# Side-chain substitutions in a minibinder against a DUF402 protein

The target, a DUF402 domain-containing protein from Acidobacteriota, has the sequence: MRNRTLTVRSLAYDKSLRREWTAELISQTSSRIDLVGVFESTVEHRDLGRIAAGTVSYEFYWPDRWYNIFRFEYPDGGLRNYYCNVAMPPAISETALEYVDLDIDVLVWPDREPIVLDRDEFEENRRALSYPEEVVAKAEETLKELLNVDSLTSLFV

The starting design, a 65-residue minibinder, has the sequence: SKEKIKESIMRLLFLTRGNPEKAKELRELLREHYGSDEEAIEEALSEYRAEVREYLLKRSKVDFF

A model of the two together, with the target as the first chain:
Amino acid sequence: MRNRTLTVRSLAYDKSLRREWTAELISQTSSRIDLVGVFESTVEHRDLGRIAAGTVSYEFYWPDRWYNIFRFEYPDGGLRNYYCNVAMPPAISETALEYVDLDIDVLVWPDREPIVLDRDEFEENRRALSYPEEVVAKAEETLKELLNVDSLTSLFV
Amino acid sequence: SKEKIKESIMRLLFLTRGNPEKAKELRELLREHYGSDEEAIEEALSEYRAEVREYLLKRSKVDFF
Repeated sequence: MRNRTLTVRSLAYDKSLRREWTAELISQTSSRIDLVGVFESTVEHRDLGRIAAGTVSYEFYWPDRWYNIFRFEYPDGGLRNYYCNVAMPPAISETALEYVDLDIDVLVWPDREPIVLDRDEFEENRRALSYPEEVVAKAEETLKELLNVDSLTSLFV
Repeated sequence: SKEKIKESIMRLLFLTRGNPEKAKELRELLREHYGSDEEAIEEALSEYRAEVREYLLKRSKVDFF
């Protein structure tokens, strides 16, 4: 089994690097790009709790949508949670996938209502980085879309 | 061969997320090669998932937070 490894870059609106990681490209169609990676170490997160080493992360990117969605799985393959990022559509090359992160995230547990994260960071950064009015409107529209679906799996069609 | 079957299952394990046709294909492949022996299927999947994690640990480590 041999997949192409990509460097993934999450950027601020001014194109400065926020985070960088690697992931395997498992599928690319005209409508969706699917990557996969793994947590090497256990991560303690205020909102996501304890993410054990060996947790597998699937990453789903759409060339025409202002979100990407991560699906975290326990090492035994069971669904842990979804983590949706409000972001501008990605750019992909042979070696990299990049996107502008717009701060707002939606955490979705299988048995709970969605939780909106980092709204205050969005409000700060839209001023500090001078987000255009149309970008702010699109981010707000996208958040509403993520909160209004009956199930996130409906977005994967 | 067993090696080709294993490779097919491991590739499908990556593809089934967000792809119902691939999920169906994986179920059919597992039933074709393990029948209705649920315990054998579960053990095989556990072994394939462990191999997938080992593969990823050498190549693709996430750092989202």

The site consists mainly of β-strands and adjoining loops. Binder helix 1 lies against target M1, I26 and Y58, while helix 3 crosses target E24, V36 and V38. The binder's C-terminal tail runs alongside target V38 and ends among target W21, F39, F70 and F72.

All structures and outcomes here are model predictions, not experimental results. Each mutant is compared with its parent, the best design so far. Residues belong to the binder unless assigned to the target.

## L15->I, R17->L and L57->V

In the parent, R17 packs against target Y58 and R71 and forms a salt bridge with target E73. L57 touches target V38 and E40, and L15 grazes target I26 and S27.

The prediction for these substitutions is that binding is down, so the parent stays. L17 reaches target F60 but loses the salt bridge, V57 loses target E40, and I15 remains peripheral. Either loss could contribute.

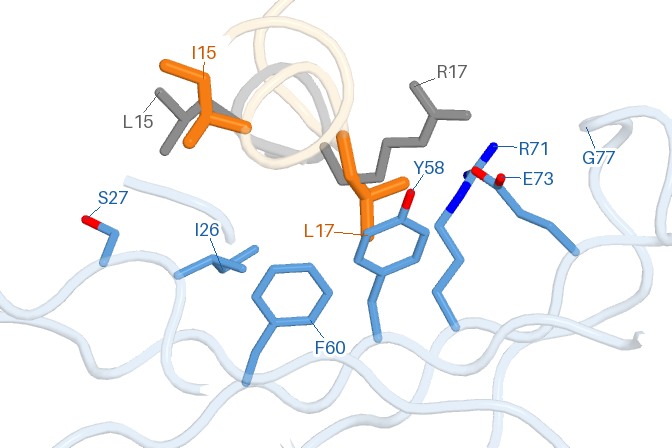
R17->L and L15->I near target I26, Y58 and E73, with old side chains gray, new ones orange and target residues blue. The close-ups each come from a single predicted structure, whose polar contacts are dashed; a bond that most other predictions lack is treated as absent in the text.

## L13->F, F64->I and F65->L

The backbone of L13 hydrogen-bonds to target Y58. F64 and F65 occupy an aromatic patch that includes target W21, F39, F70, F72 and Y83.

Against the parent, predicted binding is a tie, and the parent is retained. F13 only brushes target Y58, and I64 and L65 both lose target F39 while staying in the patch. Aliphatic side chains appear able to supply much of the hydrophobic burial here.

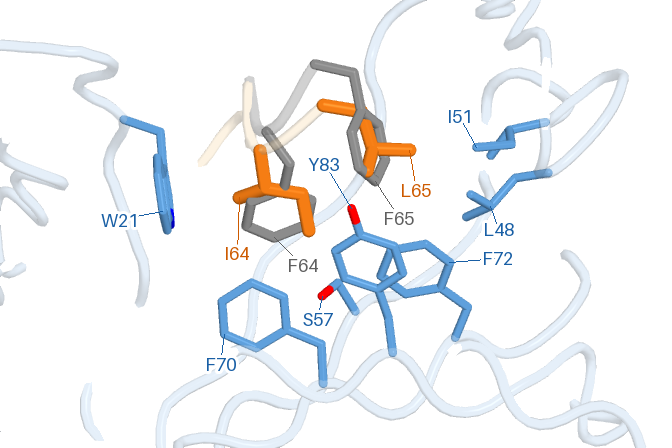
F65->L and F64->I among target W21, F70, F72 and Y83.

## V52->I, L56->V and V62->I

V52 has no persistent target contact, whereas L56 rests on target E24, V36, G37, V38 and V56. V62 touches target W21, G37 and F39 and pairs its backbone with target V38.

This mutant shows poorer predicted binding and is dropped. The new V56 no longer reaches target V56, I62 loses target W21, and I52 remains unengaged. Since all three stay hydrophobic, shape is the likely difficulty.

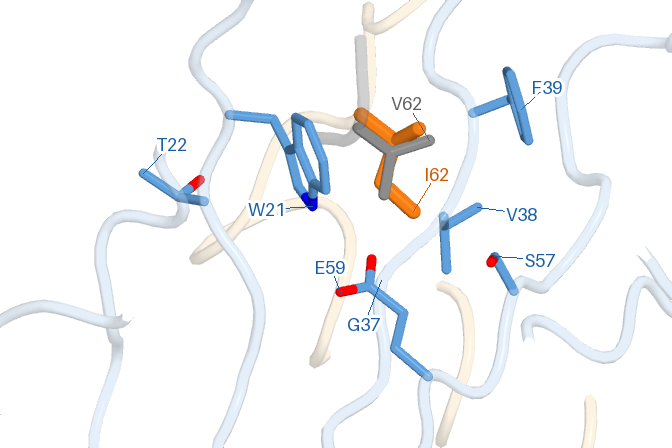
V62->I beside target W21, G37, V38 and F39.

## L13->A, K61->E and F64->L

K61 forms a salt bridge with target E40, L13 bonds through its backbone to target Y58, and F64 sits in the aromatic patch.

Here computed binding falls sharply, and the parent stands. The mutant cannot be placed reliably on the target. Repulsion between E61 and target E40 is plausible, although the smaller side chains at 13 and 64 may share responsibility.

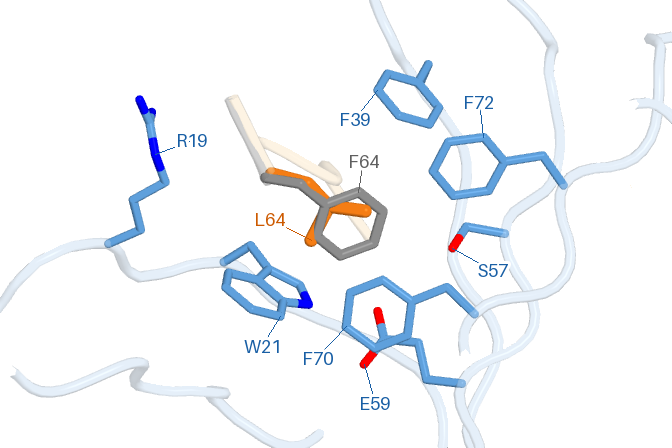
F64->L near target W21, F39, F70 and F72.

## R11->K, R59->L and K61->R

R59 forms a salt bridge with target E24 and hydrogen bonds with target N3, T5 and T22. K61 pairs with target E40, and R11 skims target M1.

In modelled binding, the advantage goes to the parent. L59 retains only packing against target E24, while R61 preserves its salt bridge and K11 has no lasting contact. Loss of the polar network at 59 is the likeliest cost.

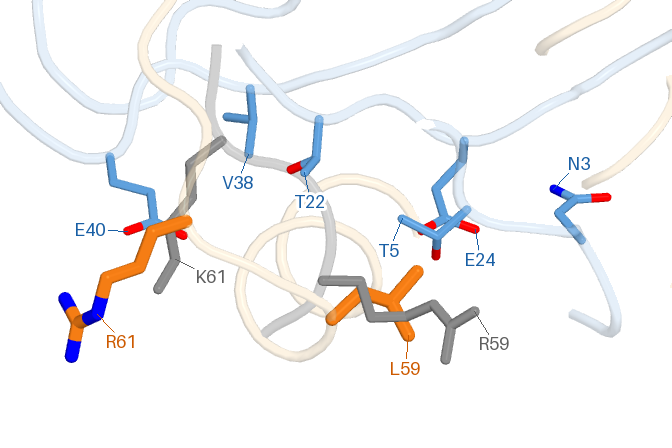
K61->R and R59->L near target T22, E24 and E40.

## R49->H

R49, in helix 3, lies against the target loop at D76 and G77.

The R49->H mutant shows far better predicted binding and becomes the parent. H49 keeps both contacts and adds a hydrogen bond to the backbone of target D76. Elsewhere, E7 engages target M1 and F14 meets target Y58, which loses its bond to L13. The compact ring may fit this loop better than flexible arginine, letting helix 1 settle differently.

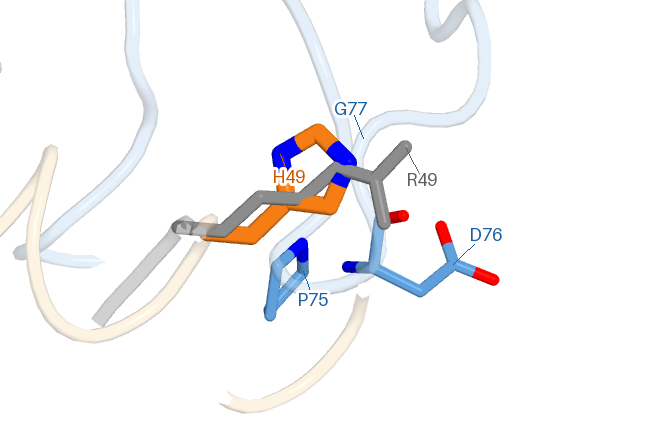
R49->H beside target P75, D76 and G77.

## E7->D, L56->F and F65->M

E7 hydrogen-bonds to the backbone of target M1, L56 covers target V36 and V38, and F65 nestles among target F39, H45, L48 and Y83.

The computed verdict is a large drop in binding, and the substitutions are discarded. No dependable bound arrangement emerges. Phenylalanine at 56 may crowd the strands, but its effect cannot be separated from the others.

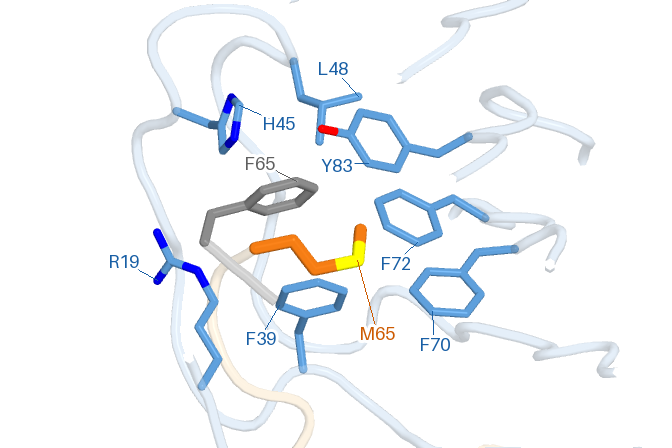
F65->M among target F39, H45, L48 and Y83.

## F14->M, R17->A and D63->N

F14 touches target I26, V36 and Y58. R17 pairs with target E73 but lies near the like charge of target R71, and D63 forms a salt bridge with target R19.

Set against the parent, the mutant has the advantage in predicted binding and replaces it. M14 contacts target M1, I26 and Y58, A17 touches only target Y58, and N63 hydrogen-bonds to target R19. Relief of arginine repulsion may outweigh the lost salt bridges, though no substitution is isolated.

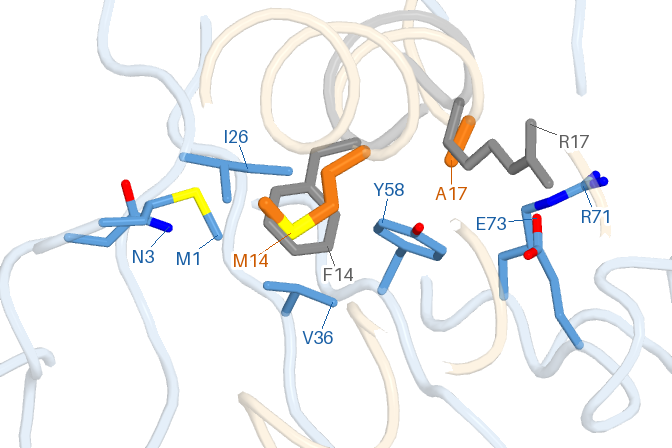
R17->A and F14->M near target I26, Y58, R71 and E73.

## R53->I, S60->V and F64->H

R53 contacts target G54 and P75, S60 hydrogen-bonds to target E24 and V38, and F64 lies in the aromatic patch beside target S57 and E59.

This mutant shows better modelled binding, and all three substitutions are carried forward. I53 packs against target V56 and P75, and V60 against target T22, A23, E24 and G37. H64 keeps its aromatic neighbors and hydrogen-bonds to target S57. Nonpolar packing and the new bond may together repay the hydrogen bonds surrendered.

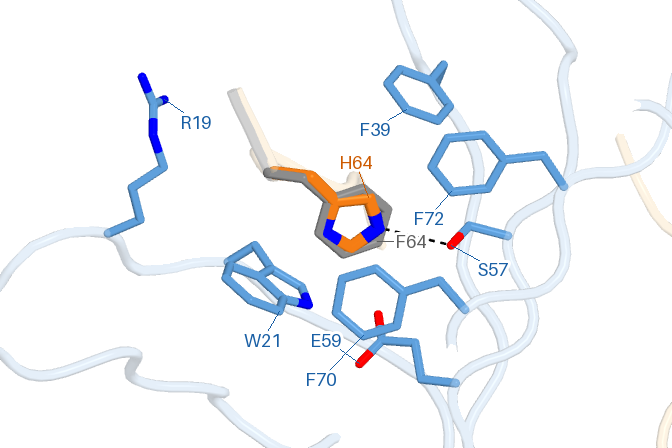
F64->H among target W21, F39, S57 and E59.

## R11->H, H49->N and V62->N

R11 now rests on target M1, H49 on target D76 and G77, and V62 on target W21, G37, V38 and F39.

The prediction is that binding is far down, so the parent remains. The mutant's placement is too uncertain to assign contacts. Burying a polar amide at 62 is probably costly, and losing H49 may add to the penalty.

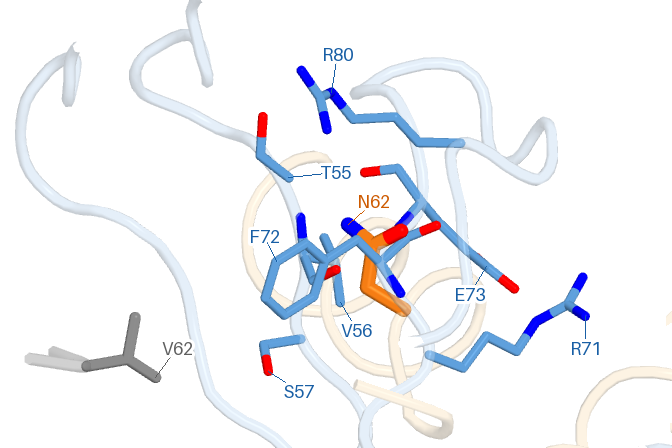
V62->N, with the mutant laid onto the parent's pose, near target V56, S57 and F72.

## H49->R, V60->A and F65->L

H49 touches target D76 and G77, V60 spans target T22 to E24 and G37, and F65 contacts a pocket including target F39 and I51.

Mutant and parent tie in computed binding, and the parent is kept. R49 loses target G77 and L65 loses target I51, while A60 restores backbone pairing with target V38. Given the earlier effect of R49->H, that pairing may be offsetting a cost of the reversal.

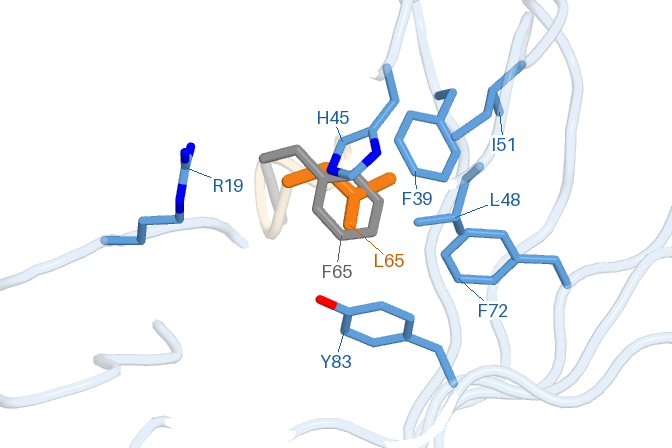
F65->L among target F39, L48, I51 and Y83.

## K61->R

K61 bonds through its backbone to target T22 and forms a salt bridge with target E40.

The K61->R mutant shows essentially unchanged predicted binding and is not adopted. R61 reproduces both interactions, suggesting that either positive side chain serves.

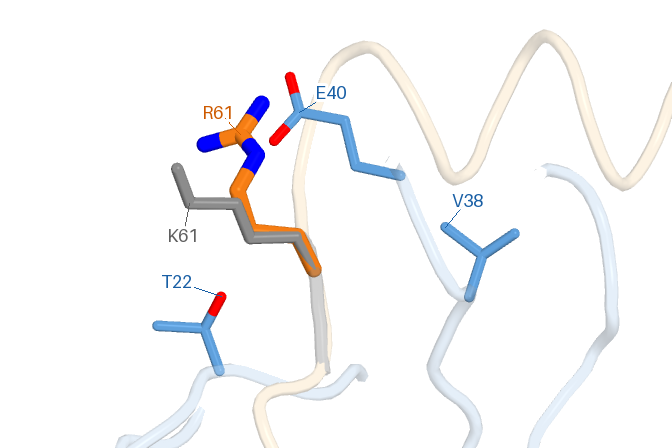
K61->R beside target T22, V38 and E40.

## L13->N

L13, in helix 1, makes only glancing contact with target Y58.

For L13->N, modelled binding drops steeply, leaving the parent in place. N13 grazes the same residue, so the contacts do not explain the result. Asparagine, being polar and a poor helix former, may destabilize the binder itself, consistent with the earlier tolerance of phenylalanine.

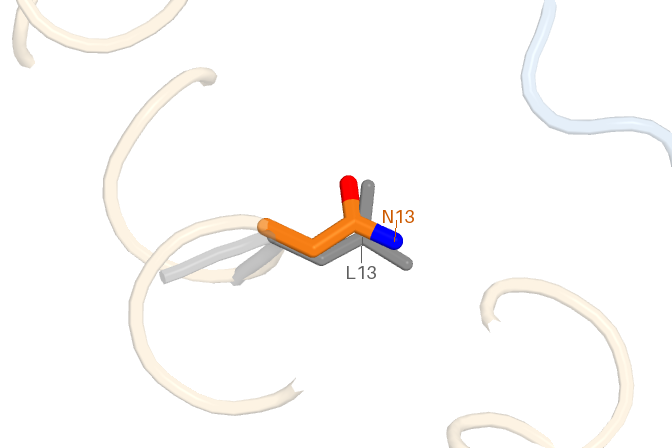
L13->N, with no target residue close enough to be drawn.

## M14->L, A17->Q and K61->Y

M14 contacts target M1, I26 and Y58, A17 touches target Y58, and K61 pairs with target E40.

Predicted binding favors the parent by a wide margin. L14 adds target V36 and Q17 hydrogen-bonds to target R71 and E73, but Y61 cannot form the salt bridge, and N19 loses its bond to target R32. These losses may outweigh the added contacts.

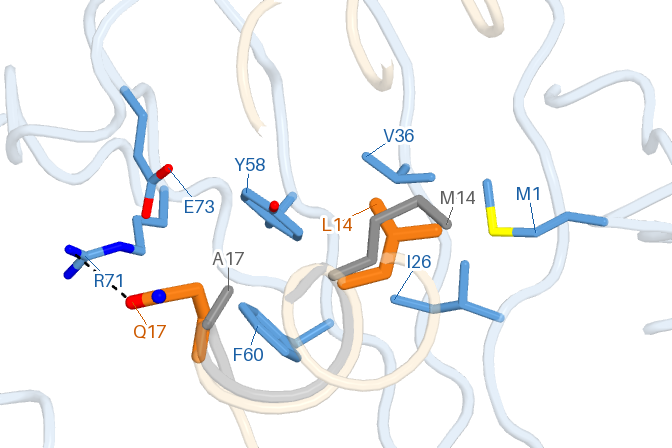
M14->L and A17->Q near target V36, Y58, R71 and E73.

## A17->S, V60->Y and N63->D

A17 meets target Y58, V60 sits against target T22 to E24 and G37, and N63 hydrogen-bonds to target R19 and E20.

The mutant shows much poorer computed binding and is set aside, with no trustworthy geometry for the complex. Serine, alanine and valine are all accommodated at 60, so tyrosine may simply be too large.

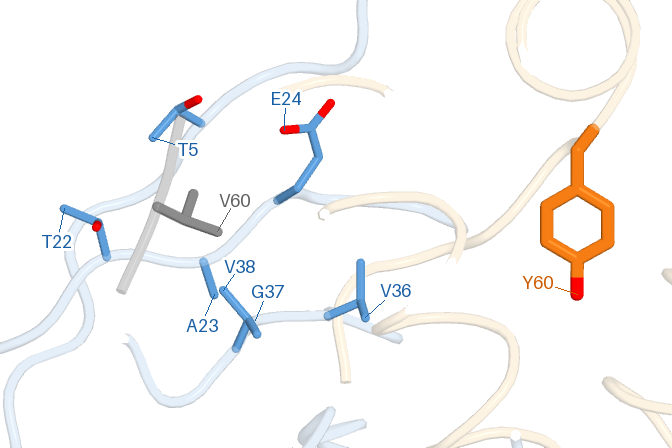
V60->Y, with the mutant laid onto the parent's pose, near target T22, A23, E24 and G37.

## K4->E, R11->L and V62->N

K4 has no regular target partner, R11 touches target M1, and V62 both packs against and pairs with the target strand at V38.

The call is a large predicted loss of binding, and the parent stays. None of the new residues holds a target contact, and E7 and G18 lose their hydrogen bonds to the target. V62->N again accompanies a large decline, suggesting a need for nonpolar packing there, although R11 changes in both mutants too.

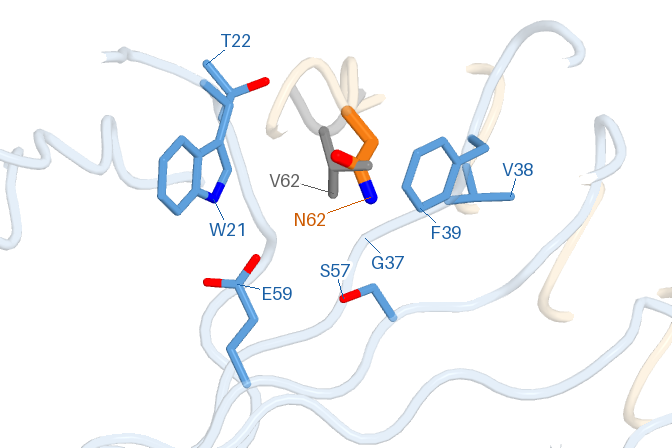
V62->N near target W21, G37, V38 and F39.

## H64->M

H64 lies among target W21, F39, F70 and F72 and hydrogen-bonds to target S57.

H64->M draws level with the parent in predicted binding, and histidine is retained. M64 keeps the aromatic contacts without the hydrogen bond, which suggests that filling the patch matters more than bonding to target S57.

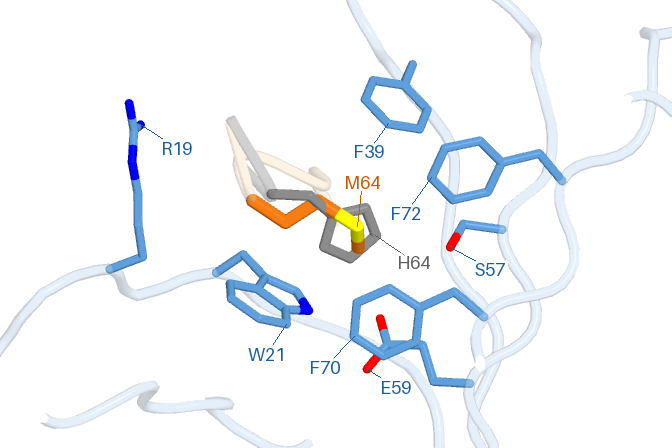
H64->M among target W21, S57, F70 and F72.

## Y55->K

Y55 packs against target M1 and E24 and hydrogen-bonds to the latter.

The Y55->K mutant shows poorer modelled binding and is not kept. K55 only skims target M1 and forms no salt bridge with target E24. A complementary charge nearby apparently cannot replace the ring's packing and its hydrogen bond.

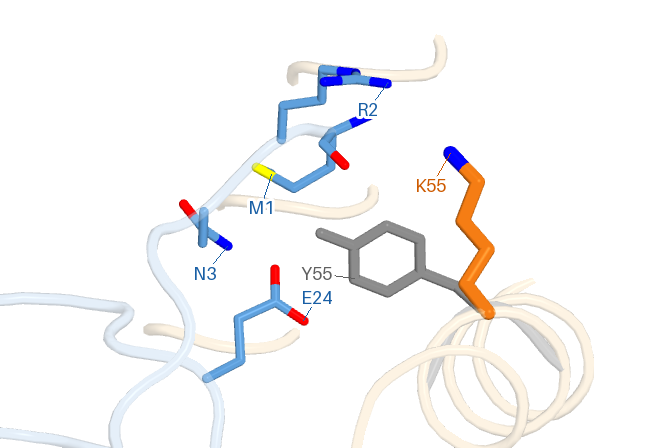
Y55->K near target M1, N3 and E24.

## Y55->W, L56->Q and V62->P

Y55 contacts target M1 and E24, L56 covers target V36 and V38, and V62 pairs its backbone with target V38.

Binding is predicted to be far down, and the parent stands. The mutant finds no well-defined position. Proline lacks the backbone NH used in strand pairing, and glutamine puts a polar group over two target valines; either, or the bulkier W55, could be responsible.

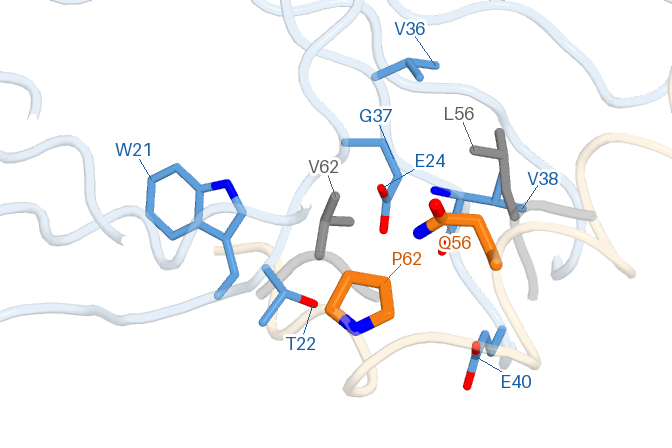
V62->P and L56->Q near target W21, V36, G37 and V38.

## The final design and what the target favors

The best design overall has the sequence: SKEKIKESIMRLLMLTAGNPEKAKELRELLREHYGSDEEAIEEALSEYHAEVIEYLLKRVKVNHF

It carries F14->M, R17->A, R49->H, R53->I, S60->V, D63->N and F64->H. Its predicted binding is far better than that of the starting design, and its interface is modelled with confidence.

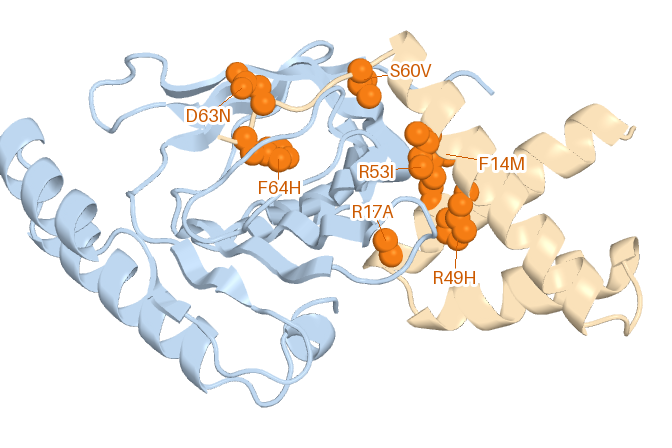
The final complex, with the target pale blue, the binder pale orange and side chains that differ from the start as orange spheres.

The predictions favor a tail that pairs with target T22 and V38 and ends in the aromatic patch. This calls for a small residue at 60, lysine or arginine at 61 facing target E40, valine at 62, and a hydrogen-bonding partner for target R19 at 63. Positions 64 and 65 accept several sizeable aromatic or hydrophobic side chains.

On helix 3, they favor histidine at 49, the only gain traced to a single substitution, with aliphatic packing at 53, 56 and 57, and Y55 and R59 engaging target E24. On helix 1, they favor a large hydrophobic residue at 13, despite its marginal contact, and methionine at 14 together with alanine at 17.

The predictions argue against asparagine at 13 and lysine at 55. Less directly, since the evidence comes from combined substitutions, they also discourage bulk at 60, loss of positive charge at 59 or 61, and replacement of L56 or V62.